Engineer: The surface this binder covers on a bacterial aspartate aminotransferase is a patchwork of helices, loops and a short stretch of strand. The binder is an 87-residue helical minibinder that ends in a loop-like tail.

Target sequence: MAYAEFLENRDAYTRLWEFYQEKRDRFLSLIAESRFEVIPCHGTYFQMLGYGAISDVPDIEFARQMITTEGVAAIPPSVFYSTGDDYKVLRFCFAKKDDTLMEAAERLCRI

Starting binder: GKIAELLKRLSELAEEAKEKGGENPEEVEKLIDEVFNVLEQIRKERAKEKAEDESLDEYEFGVNPIISVYIKAIFSQMPKNVIALAV

Predicted starting complex, target first:
Amino acid sequence: MAYAEFLENRDAYTRLWEFYQEKRDRFLSLIAESRFEVIPCHGTYFQMLGYGAISDVPDIEFARQMITTEGVAAIPPSVFYSTGDDYKVLRFCFAKKDDTLMEAAERLCRI
Amino acid sequence: GKIAELLKRLSELAEEAKEKGGENPEEVEKLIDEVFNVLEQIRKERAKEKAEDESLDEYEFGVNPIISVYIKAIFSQMPKNVIALAV
């Protein structure tokens, strides 16, 4: 009983991982021409993108500027680190509808 | 406690976003500043709780499911021209 459910749950995790991997790959393909740097990571729903080639401002300020000037909201990770460390990266959620990802990517490519 | 007060403040900011969304750029920027300031305060309070209860450190980048719900609620009230990839 429990062993069979464990195996079924393992397959579900594999399919979910593949689904989000496909979403991540699509998002990365859409922004390939942008000035953002892809930071390798294994997050399931999030991709870290470096913006150091674009600007030297703190991640909170860059996130604010992106909302007000480009209309794309992403998380500046320094607000979540206990040390407040700022690596000039933003965290993007790619678990979104394809239409949403396409429009956001177009905006990110214009930065 | 303190985190509960901060979560209530996020809820209030979500209501403000509904009232102010997209009409005044300065008000939108102020709202964004307040959201990020509250998130930073939550981060600091969670660091205190982590020191007292190691089991609370479940998220790689400090994102809590409850906080994510409020962030999503706030950004869903932003002007339609803002695409939220934050959560």

Analyst: Every structure and binding outcome here comes from prediction, and none from measurement. Each mutant is compared with the reference, meaning the best design so far.

Engineer: Binder E29, in helix 2, only grazes target T68. How would E29D change the interaction?

Analyst: It is predicted to make little difference, so the start remains the reference. The mutant cannot be placed confidently on the target, which leaves the aspartate's contacts unknown.

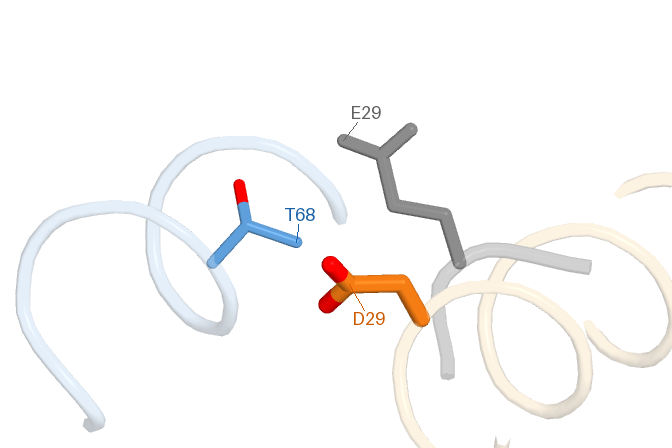
E29D beside target T68, with the old side chain gray, the new one orange and the target blue. In every panel, a dashed line is a polar contact in that particular model; only those that persist from model to model count as bonds in the text.

Engineer: Binder R43, in helix 2, rests on target G84, while L85 in the tail sits among target F27, V72, F92, K96 and A104. What would you expect from R43Y/L85Y?

Analyst: Weaker predicted binding, so neither change stays. No reliable pose emerges. Tyrosine's hydroxyl may suit that mostly nonpolar pocket poorly, but losing the arginine could also be responsible.

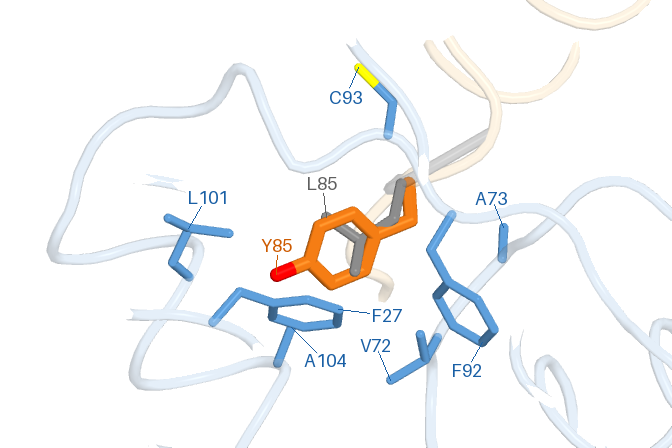
L85Y with target F27, V72, F92, L101 and A104.

Engineer: Binder S68, in helix 3, has no lasting contact, and tail residue I83 lies against target E103, A104 and R107. Does S68E/I83W improve, impair or maintain binding?

Analyst: It improves predicted binding and becomes the reference. E68 forms a salt bridge with target R91. W83 keeps the backbone hydrogen bonds to target G71 and A73, and leans on G71 and T100 while leaving A104. The new charge pair is a plausible cause, though this mutant alone cannot separate the changes.

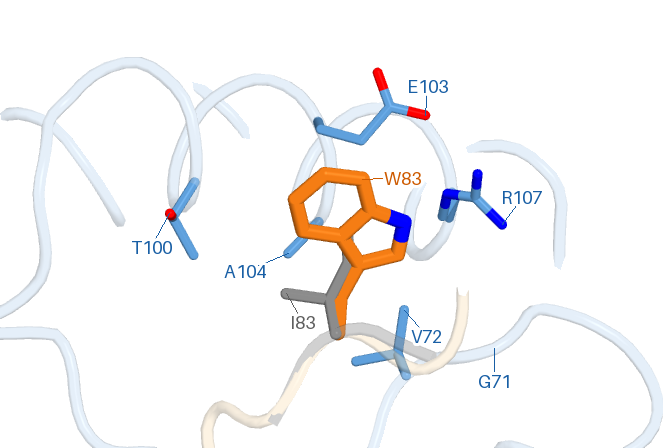
I83W with target G71, T100, E103, A104 and R107.

Engineer: W83I takes that tryptophan, against target G71, T100, E103 and R107, back to isoleucine. Does the mutant hold on as well?

Analyst: Yes, and even better in the prediction, making it the reference. I83 regains target A104, so the smaller side chain probably fits this helix face better. Only S68E now differs from the start, which shows that the glutamate is favored in its own right.

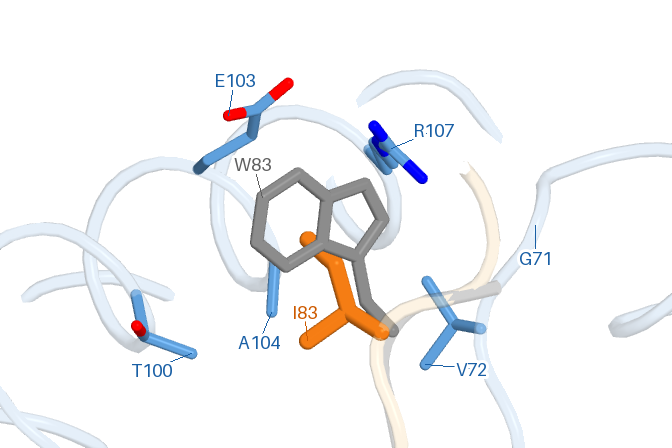
W83I with target G71, T100, E103, A104 and R107.

Engineer: Binder I42, in helix 2, touches target V79, and E60, in helix 3, hydrogen-bonds to target S82. Could I42F/E60F give a tighter hold?

Analyst: No, the modelled hold stays similar, and the reference stands. F42 only brushes target V79, and F60 finds no steady partner. Binder R46 gains contact with target F80, which may offset the losses.

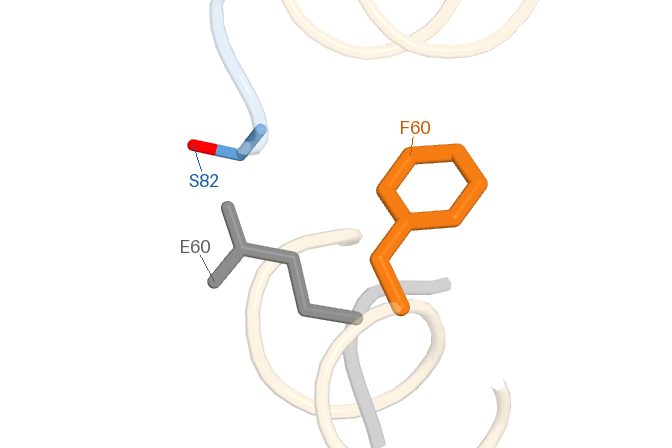
E60F with target S82.

Engineer: Binder L85 occupies the pocket around target F27, V72, F92 and A104, its backbone hydrogen-bonded to target A73 and C93. If L85F were built, would it beat the reference?

Analyst: The predictions say most likely yes, so it is carried forward. F85 keeps those backbone bonds and reaches target F94 and L101, giving up K96. The ring probably fills the hydrophobic pocket more fully, outweighing a lost backbone bond between binder A86 and target A73.

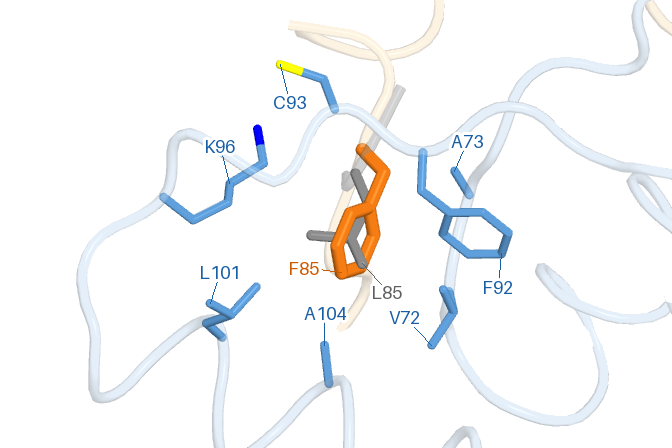
L85F with target V72, F92, K96, L101 and A104.

Engineer: Binder K50, in helix 2, skims target S82, and I71, in helix 3, presses on target I75. How would K50S/I71W affect the interaction?

Analyst: It is predicted to weaken it greatly, and the pair is dropped. There is no trustworthy pose to inspect. Tryptophan may be too bulky against target I75, but its effect cannot be separated from that of K50S.

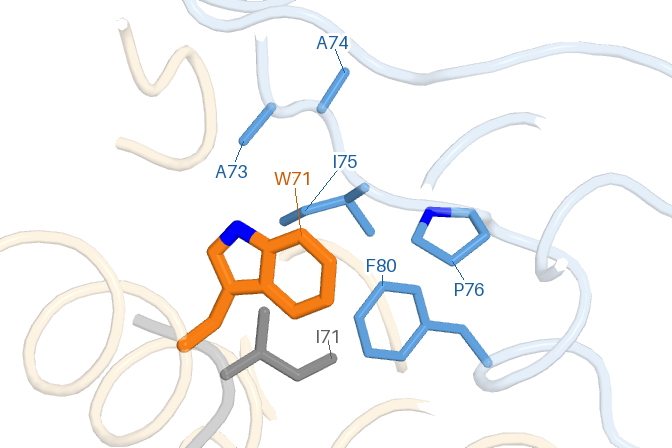
I71W with target A73, A74, I75, P76 and F80.

Engineer: Binder E40, in helix 2, lies against target I60. What should E40L do to binding strength, if anything?

Analyst: The expectation is weaker binding, so E40 stays. Leucine still meets target I60, but nearby contacts shift. Binder I42 and R43 leave target V79, and R43 trades its hydrogen bond to target G84 for one to S78 and a salt bridge with D59. That rearrangement may cost more than the nonpolar pairing gains.

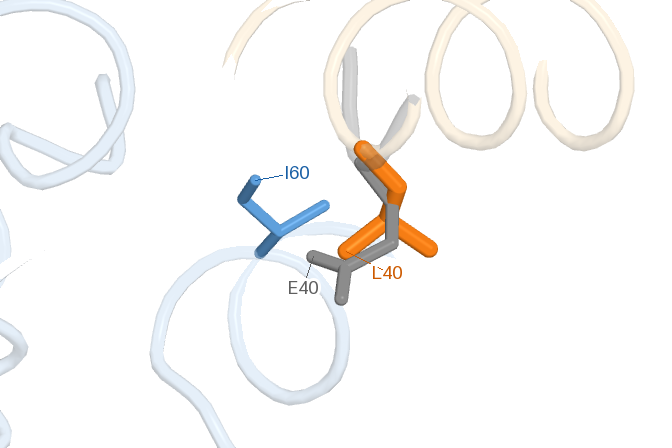
E40L with target I60.

Engineer: Binder A47, also in helix 2, sits at the fringe of target S82, T83 and G84. Would A47V improve, impair or maintain binding?

Analyst: It likely maintains it, by the prediction, and is not adopted. Valine's contact with that loop is just as faint, so the added bulk seems to bury little.

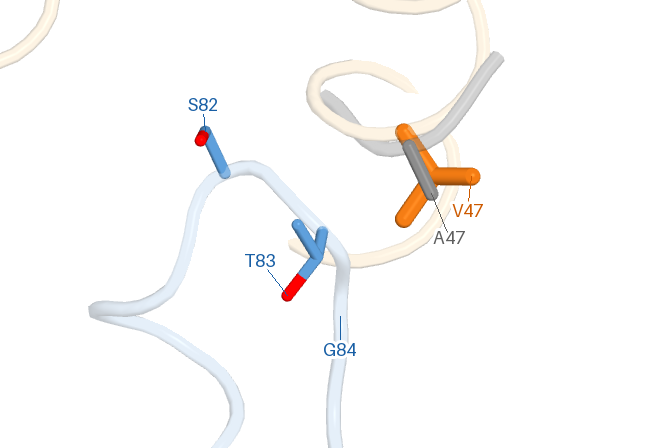
A47V with target S82, T83 and G84.

Engineer: Binder E68 pairs with target R91 and touches target F80, while F85 reaches target F94 and L101. Does E68D/F85L hold on as well as the reference?

Analyst: No, its predicted hold is far poorer, so both changes are discarded. D68 keeps the salt bridge but loses target F80, and L85 no longer reaches target F94 or L101. Binder N64 also loses its hydrogen bond to target F80. Shorter reach may hurt at both sites, although the aspartate's share is not isolated.

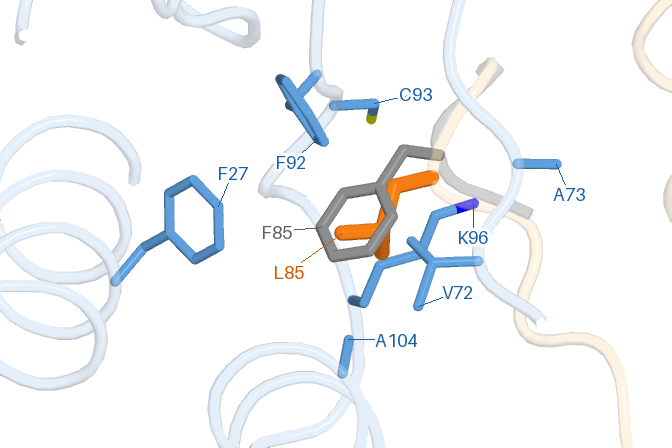
F85L with target F27, V72, F92, K96 and A104.

Engineer: Binder F75, in helix 3, covers target I67, A73 and A74. Could F75V tighten the hold?

Analyst: No, the computed hold is much looser, and F75 stays. The mutant has no dependable placement. Valine is probably too short to cover this nonpolar patch, which adjoins the target backbone that the tail pairs with.

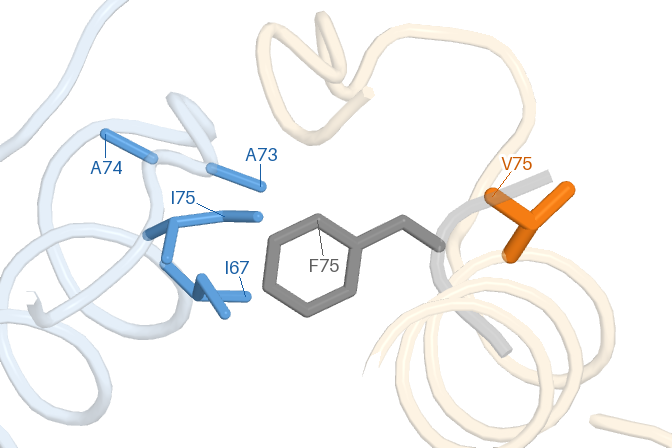
F75V with target I67, A73, A74 and I75.

Engineer: Binder L56, in a loop, has no steady target contact, and the terminal V87 hydrogen-bonds through its backbone to target K96. Would L56I/V87N beat the reference?

Analyst: Most likely, according to the prediction, and it becomes the reference. I56 still has no steady partner, and N87 only grazes target C93 and K96. Elsewhere, binder R46 gains packing and a hydrogen bond at target F80. Contacts at the changed positions don't explain the gain, and neither change can take sole credit.

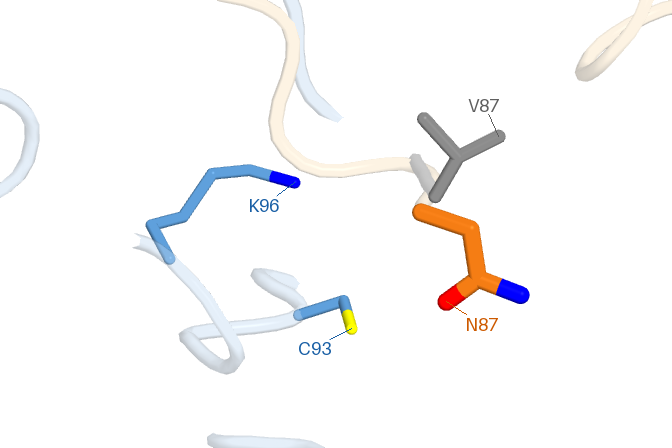
V87N with target C93 and K96.

Engineer: Binder R43 now lies along target I60, S78, V79 and G84, hydrogen-bonding to the G84 backbone. How would R43N change the interaction?

Analyst: It would weaken the predicted interaction sharply, so R43 is retained. Asparagine makes just a hydrogen bond to target S78, while binder I42 and R46 lose their packing against target V79 and F80, respectively. Arginine's length probably lets it lie across the surface and still bond at its tip.

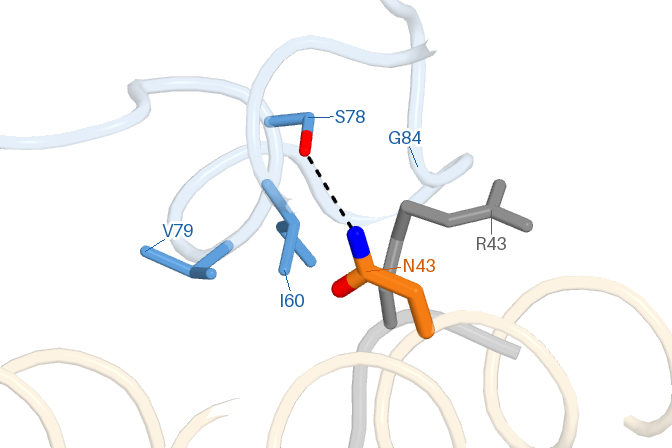
R43N with target I60, S78, V79 and G84.

Engineer: Binder F36, in helix 2, nestles against target I60, A63, R64 and I67, and N64, in helix 3, hydrogen-bonds to the backbone of target F80. What do you expect of F36Y/N64M?

Analyst: Much weaker predicted binding, leaving the reference as it is. Without a credible pose, the reasons are tentative. Tyrosine may bury an unpaired hydroxyl, and methionine cannot donate asparagine's side-chain hydrogen bond. Either or both could matter.

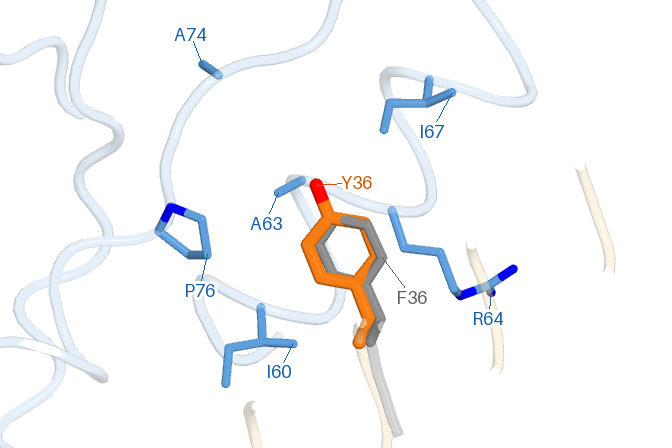
F36Y with target I60, A63, R64 and I67.

Engineer: Binder N81, in the tail, bonds through its backbone to target R107. Does N81K help, harm or preserve binding?

Analyst: It is expected to preserve it, and the reference is unchanged. Lysine makes the same bond, presumably because a backbone contact depends little on the side chain.

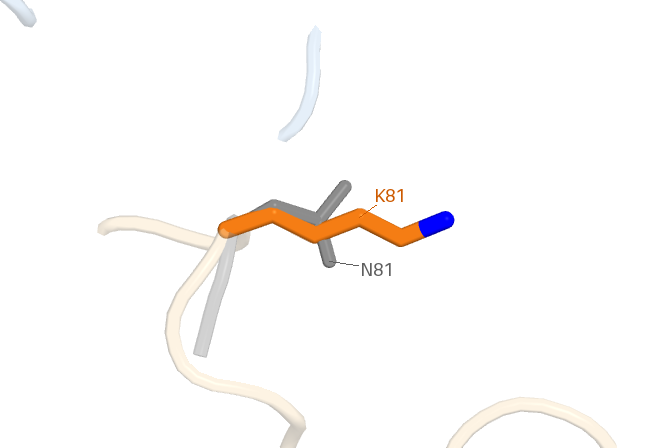
N81K, with no target residue close enough to be drawn.

Engineer: Binder E40 touches target I60, and the backbone of tail residue A84 bonds to target K96. Does E40V/A84D hold on as well?

Analyst: Yes, just as well in the prediction, though it is not carried forward. Both contacts persist, and binder R43 gains a salt bridge with target D86. Valine may be better tolerated than leucine at position 40, or A84D may offset a loss.

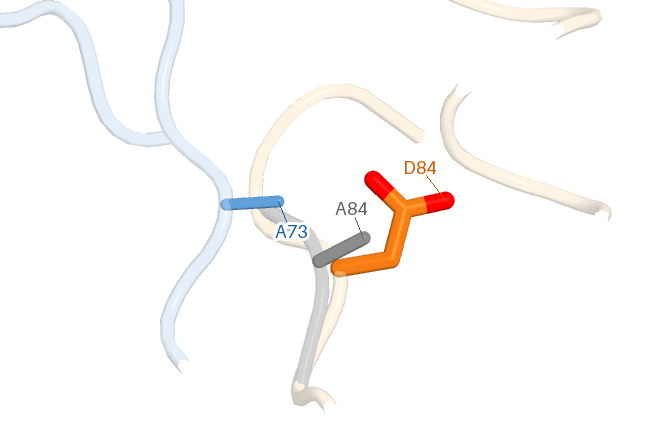
A84D with target A73.

Engineer: Binder F85 contacts target F27, V72, F92, C93, F94, L101 and A104. Could F85V grip more tightly?

Analyst: No, the modelled grip is looser, so F85 remains. Valine keeps the backbone bonds to target A73 and C93, but its side chain meets only target F92. It probably leaves much of the pocket empty.

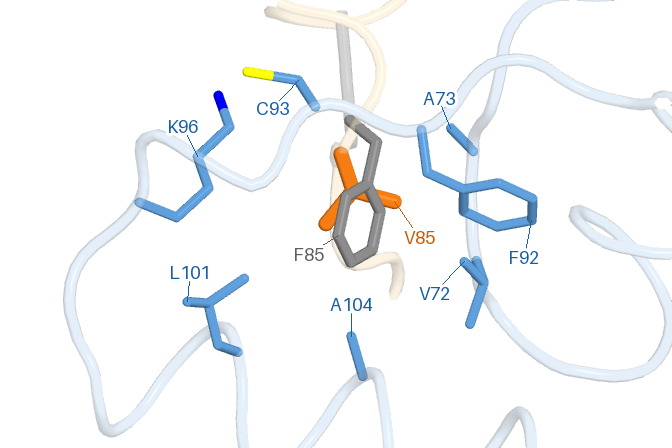
F85V with target V72, F92, C93, L101 and A104.

Engineer: Binder E12, in helix 1, makes no lasting target contact. If E12G were built, would it outdo the reference?

Analyst: Probably not, as they are predicted to be even, and E12 stays. Glycine has no steady contact either. It can destabilize a helix, but no such cost is evident here.

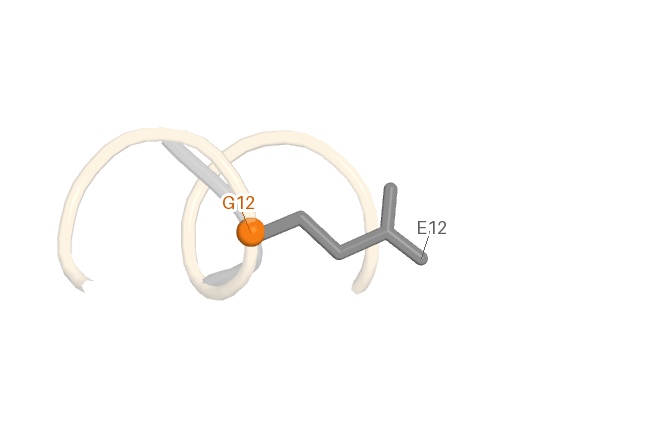
E12G, with no target residue near enough to be drawn.

Engineer: Which design comes out best overall?

Analyst: The one carrying L56I/S68E/L85F/V87N. It is predicted to bind far better than the start, and its interface is modelled with confidence.

Final binder: GKIAELLKRLSELAEEAKEKGGENPEEVEKLIDEVFNVLEQIRKERAKEKAEDESIDEYEFGVNPIIEVYIKAIFSQMPKNVIAFAN

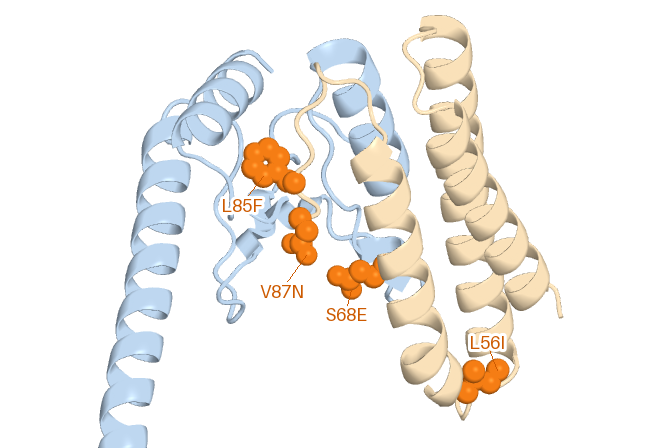
The whole final complex, with the target pale blue, the binder pale orange and the side chains of L56I/S68E/L85F/V87N as orange spheres.

Engineer: So what does this target want from a binder?

Analyst: The predictions favor a tail whose backbone pairs with target G71, A73 and C93. Along it, phenylalanine at binder position 85 suits the hydrophobic pocket better than leucine or valine, and isoleucine at 83 does better than tryptophan.

On the binder's helices, they favor a large nonpolar ring at 75, a long arginine at 43 reaching target G84, and a glutamate at 68 pairing with target R91. Binder F36 supplies nonpolar packing and N64 a hydrogen bond, though their importance is seen only jointly. L56I/V87N is likewise favored only as a pair, for unclear reasons.

They argue against shortening binder residues 43, 75 or 85, against leucine at 40, and against the pairs R43Y/L85Y, K50S/I71W and F36Y/N64M. Changes at binder positions 12, 29, 47 and 81, whose side chains have little contact with the target, leave predicted binding about where it is.